# Binder mutations against a cupin 2 barrel protein from Thermovirga

The target is a cupin 2 conserved barrel domain protein from Thermovirga, and the binder is a 79-residue minibinder.

Target sequence: MKKGNFYLMPEGEKGQEIIEKLLENQAMWIERITSFGSKTPEGVWYDQDTDEWVLLVKGRAQLEFEDGFLLDLNEGDWVFIPAGERHRVTYTSFDPSCLWLAIHMKKPGERP
Starting binder, the first template: NDFFDHLNRDEFLVFLPAVAAQLFIDYGNPELAERMLREVEEDAPELESAEARRIFGSIARDLRAQLRALRRRKAAEAQ

Folding the sequences together gives this model.
């Protein structure tokens, strides 16, 4: 048995981001992400081999996609980011800091 | 559980709000739990697999019961 409290956020300094893998099985892994006003450095893009579903549990944030599309996120908003879709974080709030739940799908699946 | 090791994309998109709903119930946030649970309740019946519809339907009913219990507890605490 494994137990934790998702809402007991780690401490961090302004500009930091802390990523913690909470759970993993054959199909997925789940991360808690805490962002303390951090953003993706200019010119840097995330490009992942997995589909990602991410929920903003606390705070406010903005994502940018490669075509220049900006997506604002408020508490309770989620976004699905297909594998290979480049994106970056342009803004995360610091007061309050952001709490994210991210779920990565290892293989968009078919049943056996 | 074999089913949850091999979800397809549509099933993931129902499973993920269900996880979020449970999280918000555990935290004591009924409004966010309601938002997530409504997505599960709306989308689960549209899944192609009868097994998936049955499993997520059962999960939705359980989450709804938990959310109702949470709301009753918060109402009593406000007295």
């Amino acid at each position: 048995m494994k137990k934790g409290n998702f809402y007991l956020m780690p401490e961090g300094e302004k500009g930091q981001e802390i990523i913690e893998k909470l759970l993993e099985n054959q199909a997925m892994w789940i991360e808690r992400i805490t962002s303390f006003g951090s953003k993706t450095p200019e010119g840097v893009w995330y490009d992942q081999d997995t589909d990602e579903w991410v929920l903003l549990v606390k705070g406010r944030a903005q994502l940018e996609f490669e075509d220049g599309f900006l997506l604002d996120l408020n508490e309770g908003d989620w976004v699905f980011i297909p594998a290979g879709e480049r994106h970056r974080v342009t803004y995360t709030s610091f007061d309050p800091s952001c709490l994210w739940l991210a779920i990565h799908m290892k293989k968009p699946g078919e049943r056996p | 559980n074999d089913f949850f090791d091999h979800l397809n994309r549509d099933e993931f998109l129902v499973f993920l709000p269900a996880v979020a709903a449970q999280l918000f119930i555990d935290y004591g946030n009924p409004e966010l739990a309601e938002r997530m649970l409504r997505e599960v309740e709306e989308d689960a019946p549209e899944l192609e697999s009868a097994e998936a519809r049955r499993i997520f339907g059962s999960i939705a009913r359980d989450l709804r019961a938990q959310l109702r219990a949470l709301r009753r507890r918060k109402a009593a605490e406000a007295q």

Nothing here was measured in a laboratory: the structures are computed, and each effect is called from how a structure prediction model rates the modelled interface.

## 1. L13F

What is the expected binding outcome of L13F, on the binder's first helix, relative to the template?

Likely improved, by a plain margin in the prediction. L13 packs on the target's F80, and F13 keeps that contact. Elsewhere, the binder's D5 also comes to pack on the target's Q26. A likely reason is that an aromatic ring offers F80 a larger nonpolar partner than leucine does. F13 is carried into the template.

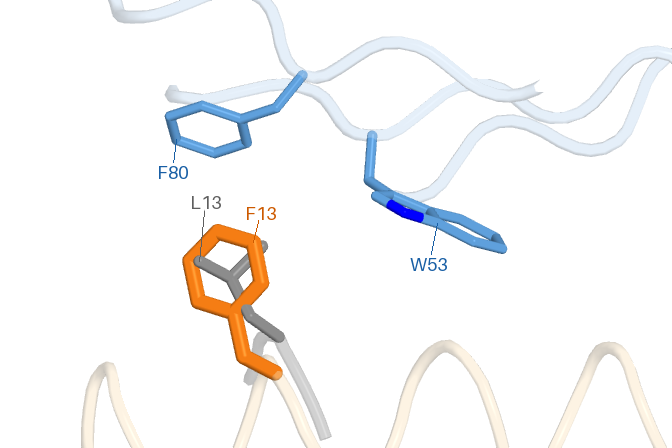
Close-up of L13F, with the old side chain in gray, the new one in orange, and target residues W53 and F80 in blue. Here and below, any dashes link polar atoms that lie close in one sampled model; some don't hold up in repeat predictions, and the text doesn't count them.

## 2. F4R

F4 sits in the loop before the first helix. Is the F4R design a gain, a loss or neutral with respect to binding?

A loss, and a large one, by prediction. In the template, the backbone of F4 hydrogen-bonds to the target's N25. With R4, the model no longer settles on a trustworthy placement of the binder. The contacts don't fully explain this, since arginine has a backbone too; swapping a nonpolar ring for a charged chain may be what the loop tolerates badly. The template keeps F4.

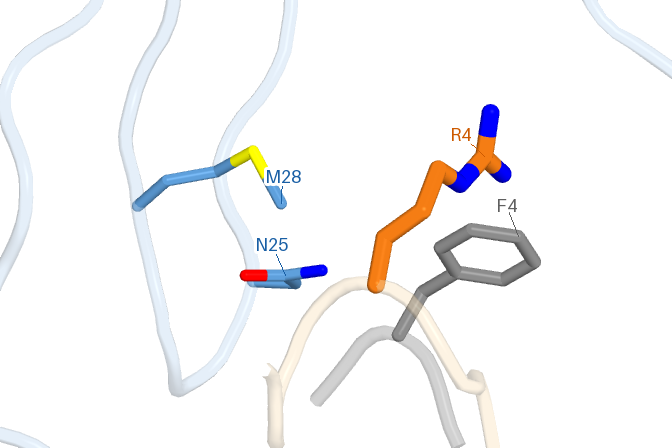
Close-up of F4R, laid onto the earlier design's pose, with target residues N25 and M28.

## 3. V19N

Up, down or flat: how does V19N, on the first helix, affect binding?

Down, and far down, in the model's estimate. V19 makes only a marginal contact with the target's L101, yet with N19 the predicted pose again loses its certainty. Asparagine is polar where valine is nonpolar, which probably suits a leucine neighbor poorly. So small a contact hardly accounts for so large a drop, though. The template keeps V19.

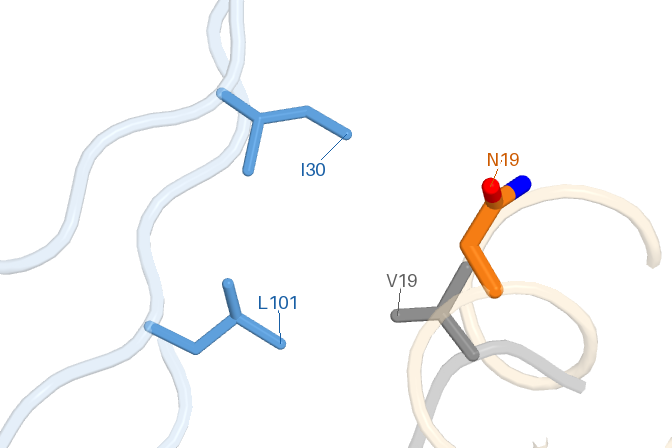
Close-up of V19N, with target residues I30 and L101.

## 4. L16A + A52G

Suppose the template acquires L16A on the first helix and A52G on the third. Which way would binding move?

Upward, most likely, and by a large predicted step. L16 packs on the target's W53 and I103; A16 keeps only W53. Residue 52 has no steady target contact before or after. The gains lie elsewhere on the binder: D5 hydrogen-bonds to the backbone of the target's Q26, L7 packs on M28, and F12 shifts from A27 and M28 onto W53. Perhaps the smaller A16 leaves its neighbors more room, but the mutations arrive together, so neither can claim the credit. Both are carried forward.

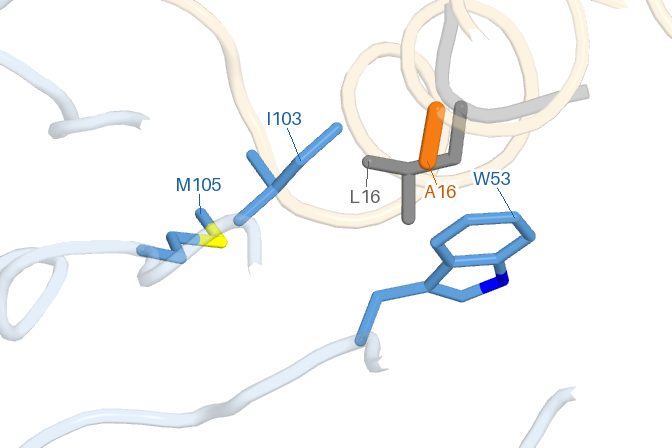
Close-up of L16A, with target residues W53, I103 and M105.

## 5. F12H + F24N

Both mutations replace phenylalanines on the first helix. What is the expected binding outcome relative to the template?

Likely impaired, and severely, according to the prediction. F12 packs on the target's W53, I103 and M105; H12 keeps M105 and adds P108. F24 packs on L55, while N24 hydrogen-bonds to Y7 instead. The binder's F4 and D5 also lose their hydrogen bonds to N25 and Q26. Exchanging two nonpolar rings for more polar groups plausibly weakens a greasy interface, but the pair can't be separated. The template stays as it is.

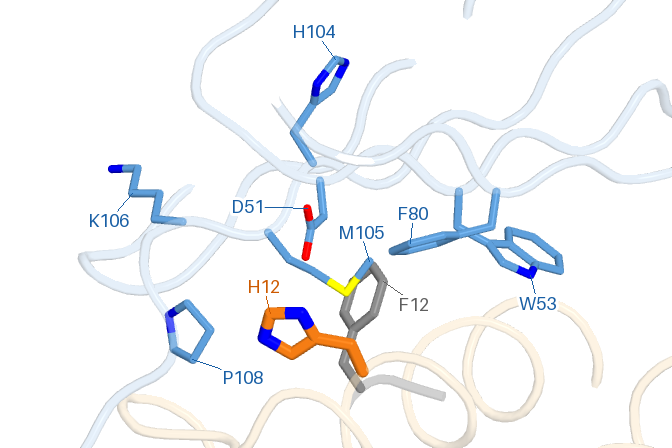
Close-up of F12H, with target residues D51, W53, F80, H104, M105, K106 and P108.

## 6. F12K + Y27W

Would you label the design with F12K and Y27W, both on the first helix, a gain, a loss or neutral for binding?

A loss, of plain size, is predicted. K12 forms a salt bridge with the target's D51 and packs on D51, F80 and M105, but gives up W53 and I103. W27 trades Y7 and K58 for F6 and L22. The whole pose shifts, and the hydrogen bonds from the binder's F4 and D5 disappear. The new salt bridge evidently doesn't make up for the rest, though which mutation does the harm is unclear. Neither is kept.

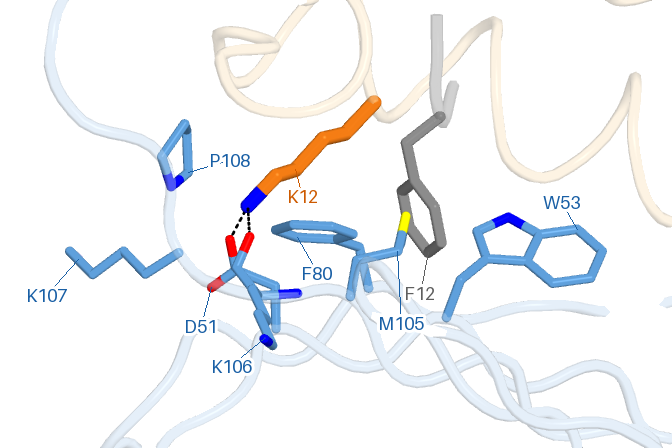
Close-up of F12K, with target residues D51, W53, F80, M105, K106, K107 and P108.

## 7. Y27K

Now Y27 changes alone, to lysine. Does predicted binding go up, down or stay flat?

Up, by a plain margin. Y27 packs on the target's Y7 and K58; K27 keeps Y7 and lets go of K58. No new contact appears, so the contacts don't explain the gain. K27 joins the template.

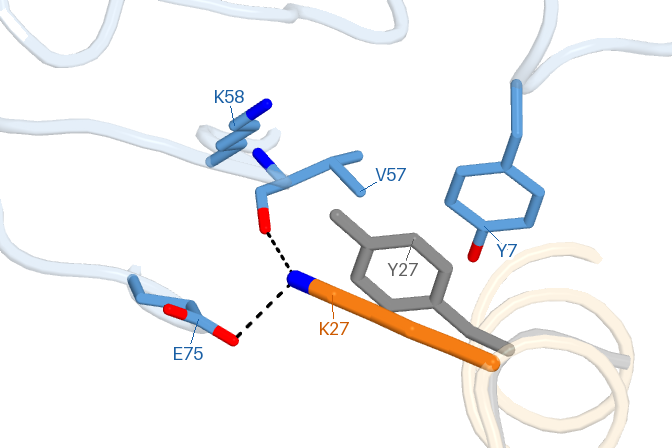
Close-up of Y27K, with target residues Y7, V57, K58 and E75.

## 8. L7M + F13V

If the template took on L7M in the leading loop and F13V on the first helix, in which direction would binding move?

Downward, most likely, by a plain predicted amount. L7 packs on the target's M28, whereas M7 only grazes A27, M28 and M105. F13 packs on W53 and F80; V13 has no steady contact. Valine is smaller than phenylalanine and has no ring, which may explain that second loss, but the two mutations share the result. The template keeps L7 and F13.

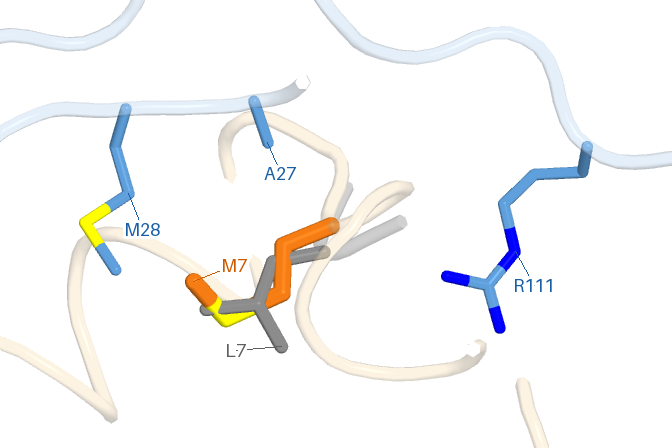
Close-up of L7M, with target residues A27, M28 and R111.

## 9. L23F

What is the expected outcome of L23F, toward the end of the first helix, relative to the template?

Likely impaired, by a large predicted margin. L23 packs on the target's F6 and L101, and its backbone hydrogen-bonds to Y7. F23 keeps only F6. Elsewhere, the binder's V19 loses L101, and D5 loses a backbone hydrogen bond with A27. The bulkier ring may simply not fit here. L23 stays.

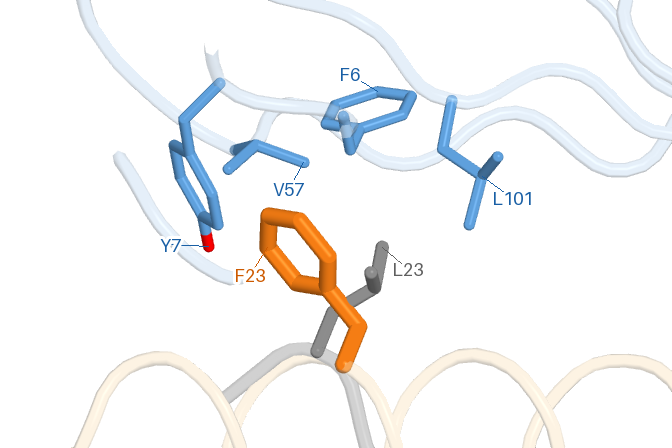
Close-up of L23F, with target residues F6, Y7, V57 and L101.

## 10. N29I

N29 lies in the loop after the first helix. Is N29I a gain, a loss or neutral?

Neutral, in the model's view. N29 has only a fleeting contact with the target's E75, and I29 has no steady one. With so little at stake, a flat result is unsurprising. The template keeps N29.

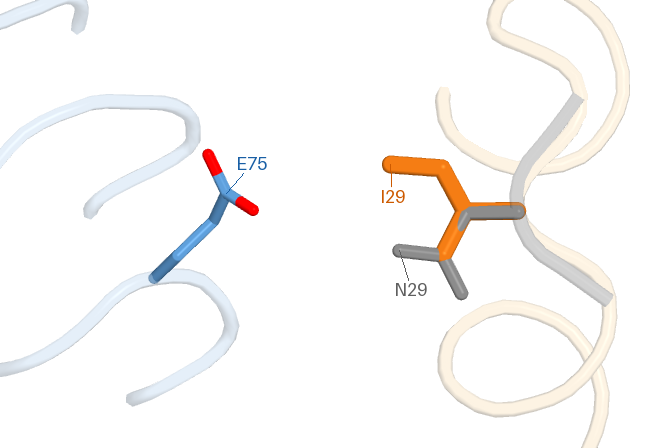
Close-up of N29I, with target residue E75.

## 11. F15W

One aromatic replaces another on the first helix. Does F15W send binding up, down or nowhere?

Down, and sharply, by prediction. F15 packs on the target's M28, I30 and I103, and W15 touches the same three. The damage shows at other binder positions, where L7 loses M28 and V19 loses L101. Tryptophan's greater bulk may disturb these neighbors. F15 stays.

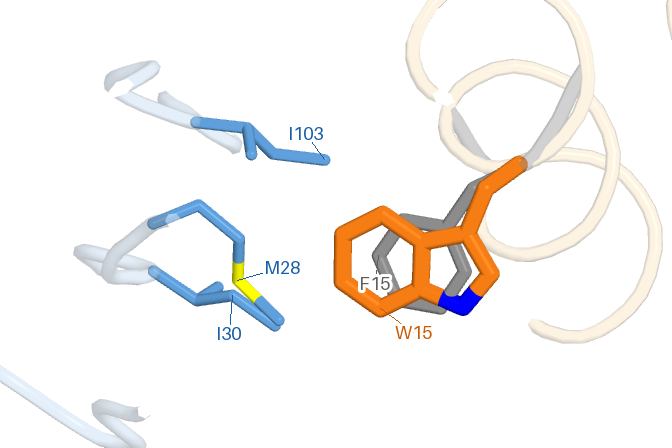
Close-up of F15W, with target residues M28, I30 and I103.

## 12. M36F

Imagine the template with M36F on the second helix. Which way would binding move?

Upward, most likely, by a plain predicted margin. M36 packs on the target's W78; F36 keeps it and adds W53 and L55. An aromatic ring probably suits this patch of tryptophan and leucine. The binder's F24 also gains E75, and K27 gains V57. F36 is carried forward.

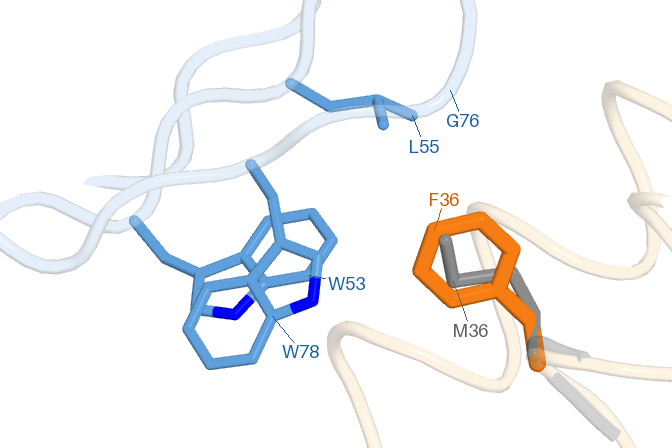
Close-up of M36F, with target residues W53, L55, G76 and W78.

## 13. D5P + F24L

What is the expected outcome of D5P in the leading loop together with F24L on the first helix, relative to the template?

Likely impaired, by a large predicted margin. D5 packs on the target's N25 and Q26, hydrogen-bonds to the backbone of Q26, and shares a backbone hydrogen bond with A27; P5 scarcely touches any of them. F24 packs on L55, V57, E75 and G76, while L24 only brushes Y7. Proline lacks the acidic side chain that bonds to Q26, and leucine lacks the ring, but the blame can't be divided. Neither mutation is kept.

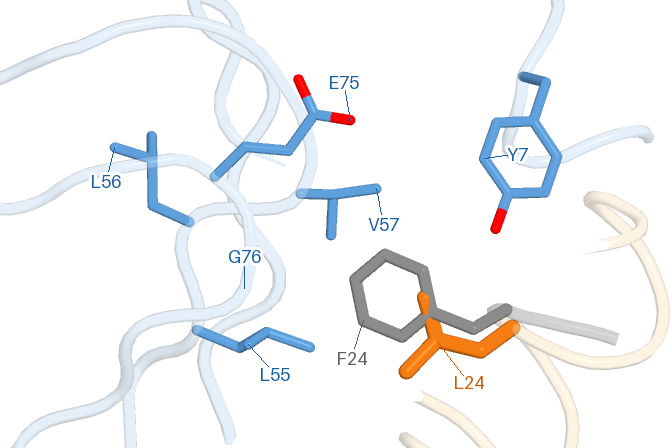
Close-up of F24L, with target residues Y7, L55, L56, V57, E75 and G76.

## 14. L7K + F12Q

Is the design with L7K in the loop and F12Q on the first helix a gain, a loss or neutral?

A loss, of plain size, in the prediction. L7 packs on the target's M28, and K7 has no steady contact. F12 packs on W53, I103 and M105; Q12 retains only M105. The binder's F4 and D5 lose hydrogen bonds to N25 and Q26. Both replacements are polar where the target surface is largely nonpolar, a plausible but shared cause. The template is unchanged.

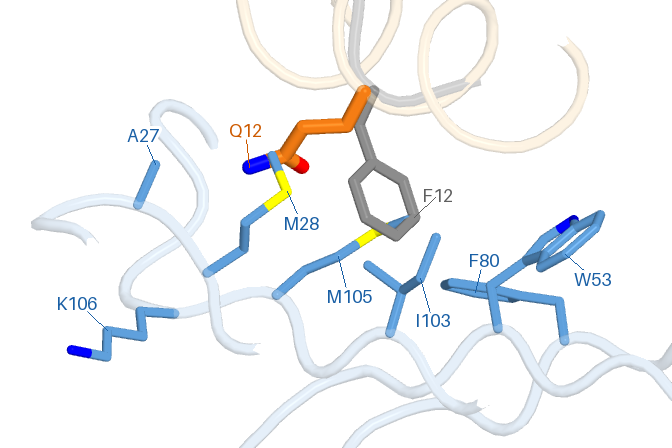
Close-up of F12Q, with target residues A27, M28, W53, F80, I103, M105 and K106.

## 15. F12K

With F12K made alone, does binding go up, down or stay flat?

Flat, by prediction. F12's contacts with the target's W53 and I103 go, but K12 still packs on M105, adds A27, and hydrogen-bonds to the backbones of A27 and K106. The binder's D5 loses its contacts with N25 and Q26. Lysine's new hydrogen bonds may offset what is lost. The template keeps F12.

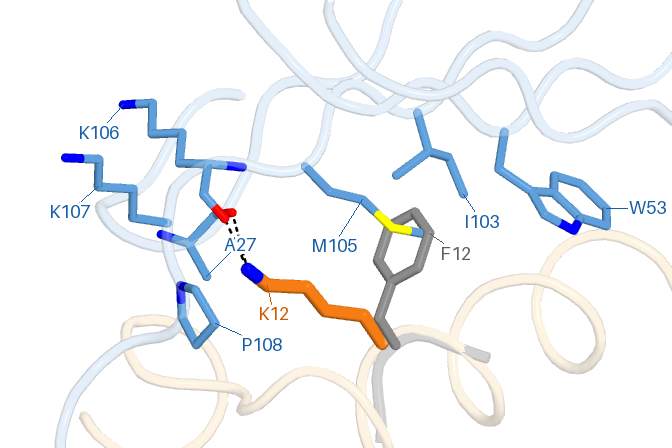
Close-up of F12K, with target residues A27, W53, I103, M105, K106, K107 and P108.

## 16. P17A

If the template acquired P17A on the first helix, where would binding go?

Probably nowhere; the prediction stays flat. P17 only skims the target's W53, and A17 has no steady contact, so there is little to lose. P17 stays.

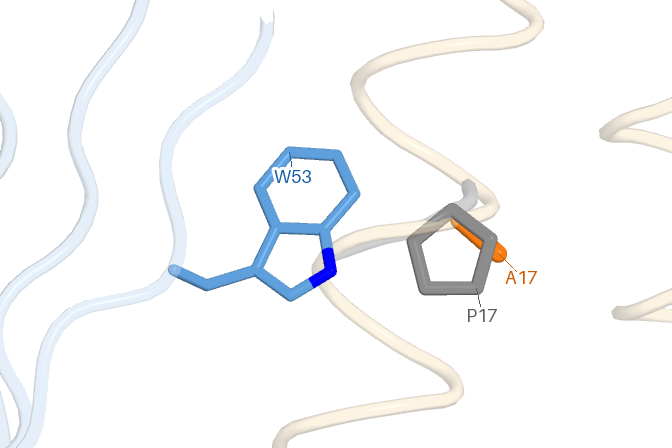
Close-up of P17A, with target residue W53.

## The best design

The best design is the template reached with M36F. It carries L13F, L16A, A52G, Y27K and M36F, and is predicted to bind far better than the start.

Final binder: NDFFDHLNRDEFFVFAPAVAAQLFIDKGNPELAERFLREVEEDAPELESAEGRRIFGSIARDLRAQLRALRRRKAAEAQ

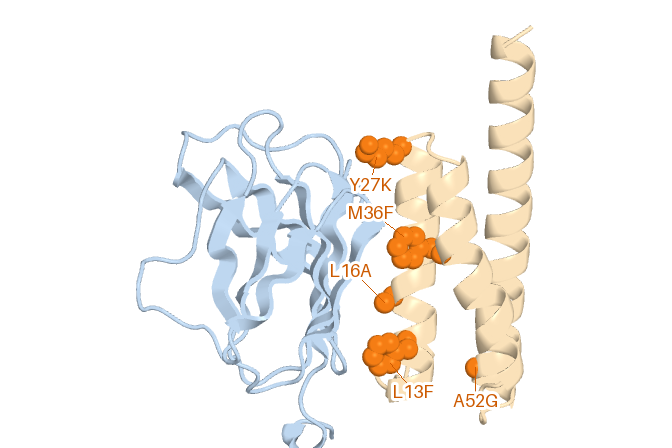
The whole final complex, with the target in pale blue, the binder in pale orange, and side chains that differ from the start as orange spheres.

## What this target wants from a binder

The predictions favor a first helix that lays nonpolar side chains on the target's strands. Positions 13 and 15 favor phenylalanine: F13 meets W53 and F80, and F15 meets M28, I30 and I103, where tryptophan fares much worse. Position 23 favors leucine over phenylalanine, and position 19 valine over asparagine. F24 looks worth keeping, though both of its replacements were tested in pairs. On the second helix, F36 suits W53, L55 and W78.

Position 12 is more forgiving: lysine alone is predicted to match phenylalanine, while histidine and glutamine appear only in losing pairs. Alanine at 16 is favored only alongside A52G.

In the leading loop, F4 is favored over arginine. D5 and L7 seem best left alone, on evidence from paired mutations only. At position 27, lysine is favored over tyrosine; in the final model it forms a salt bridge with the target's E75. R9 pairs with the target's D51 but was never varied.

What to avoid, then, is extra bulk at 15 and 23, and polar or charged replacements at 19 and 4. Positions 17 and 29 appear to matter little, at least for the single change tried at each.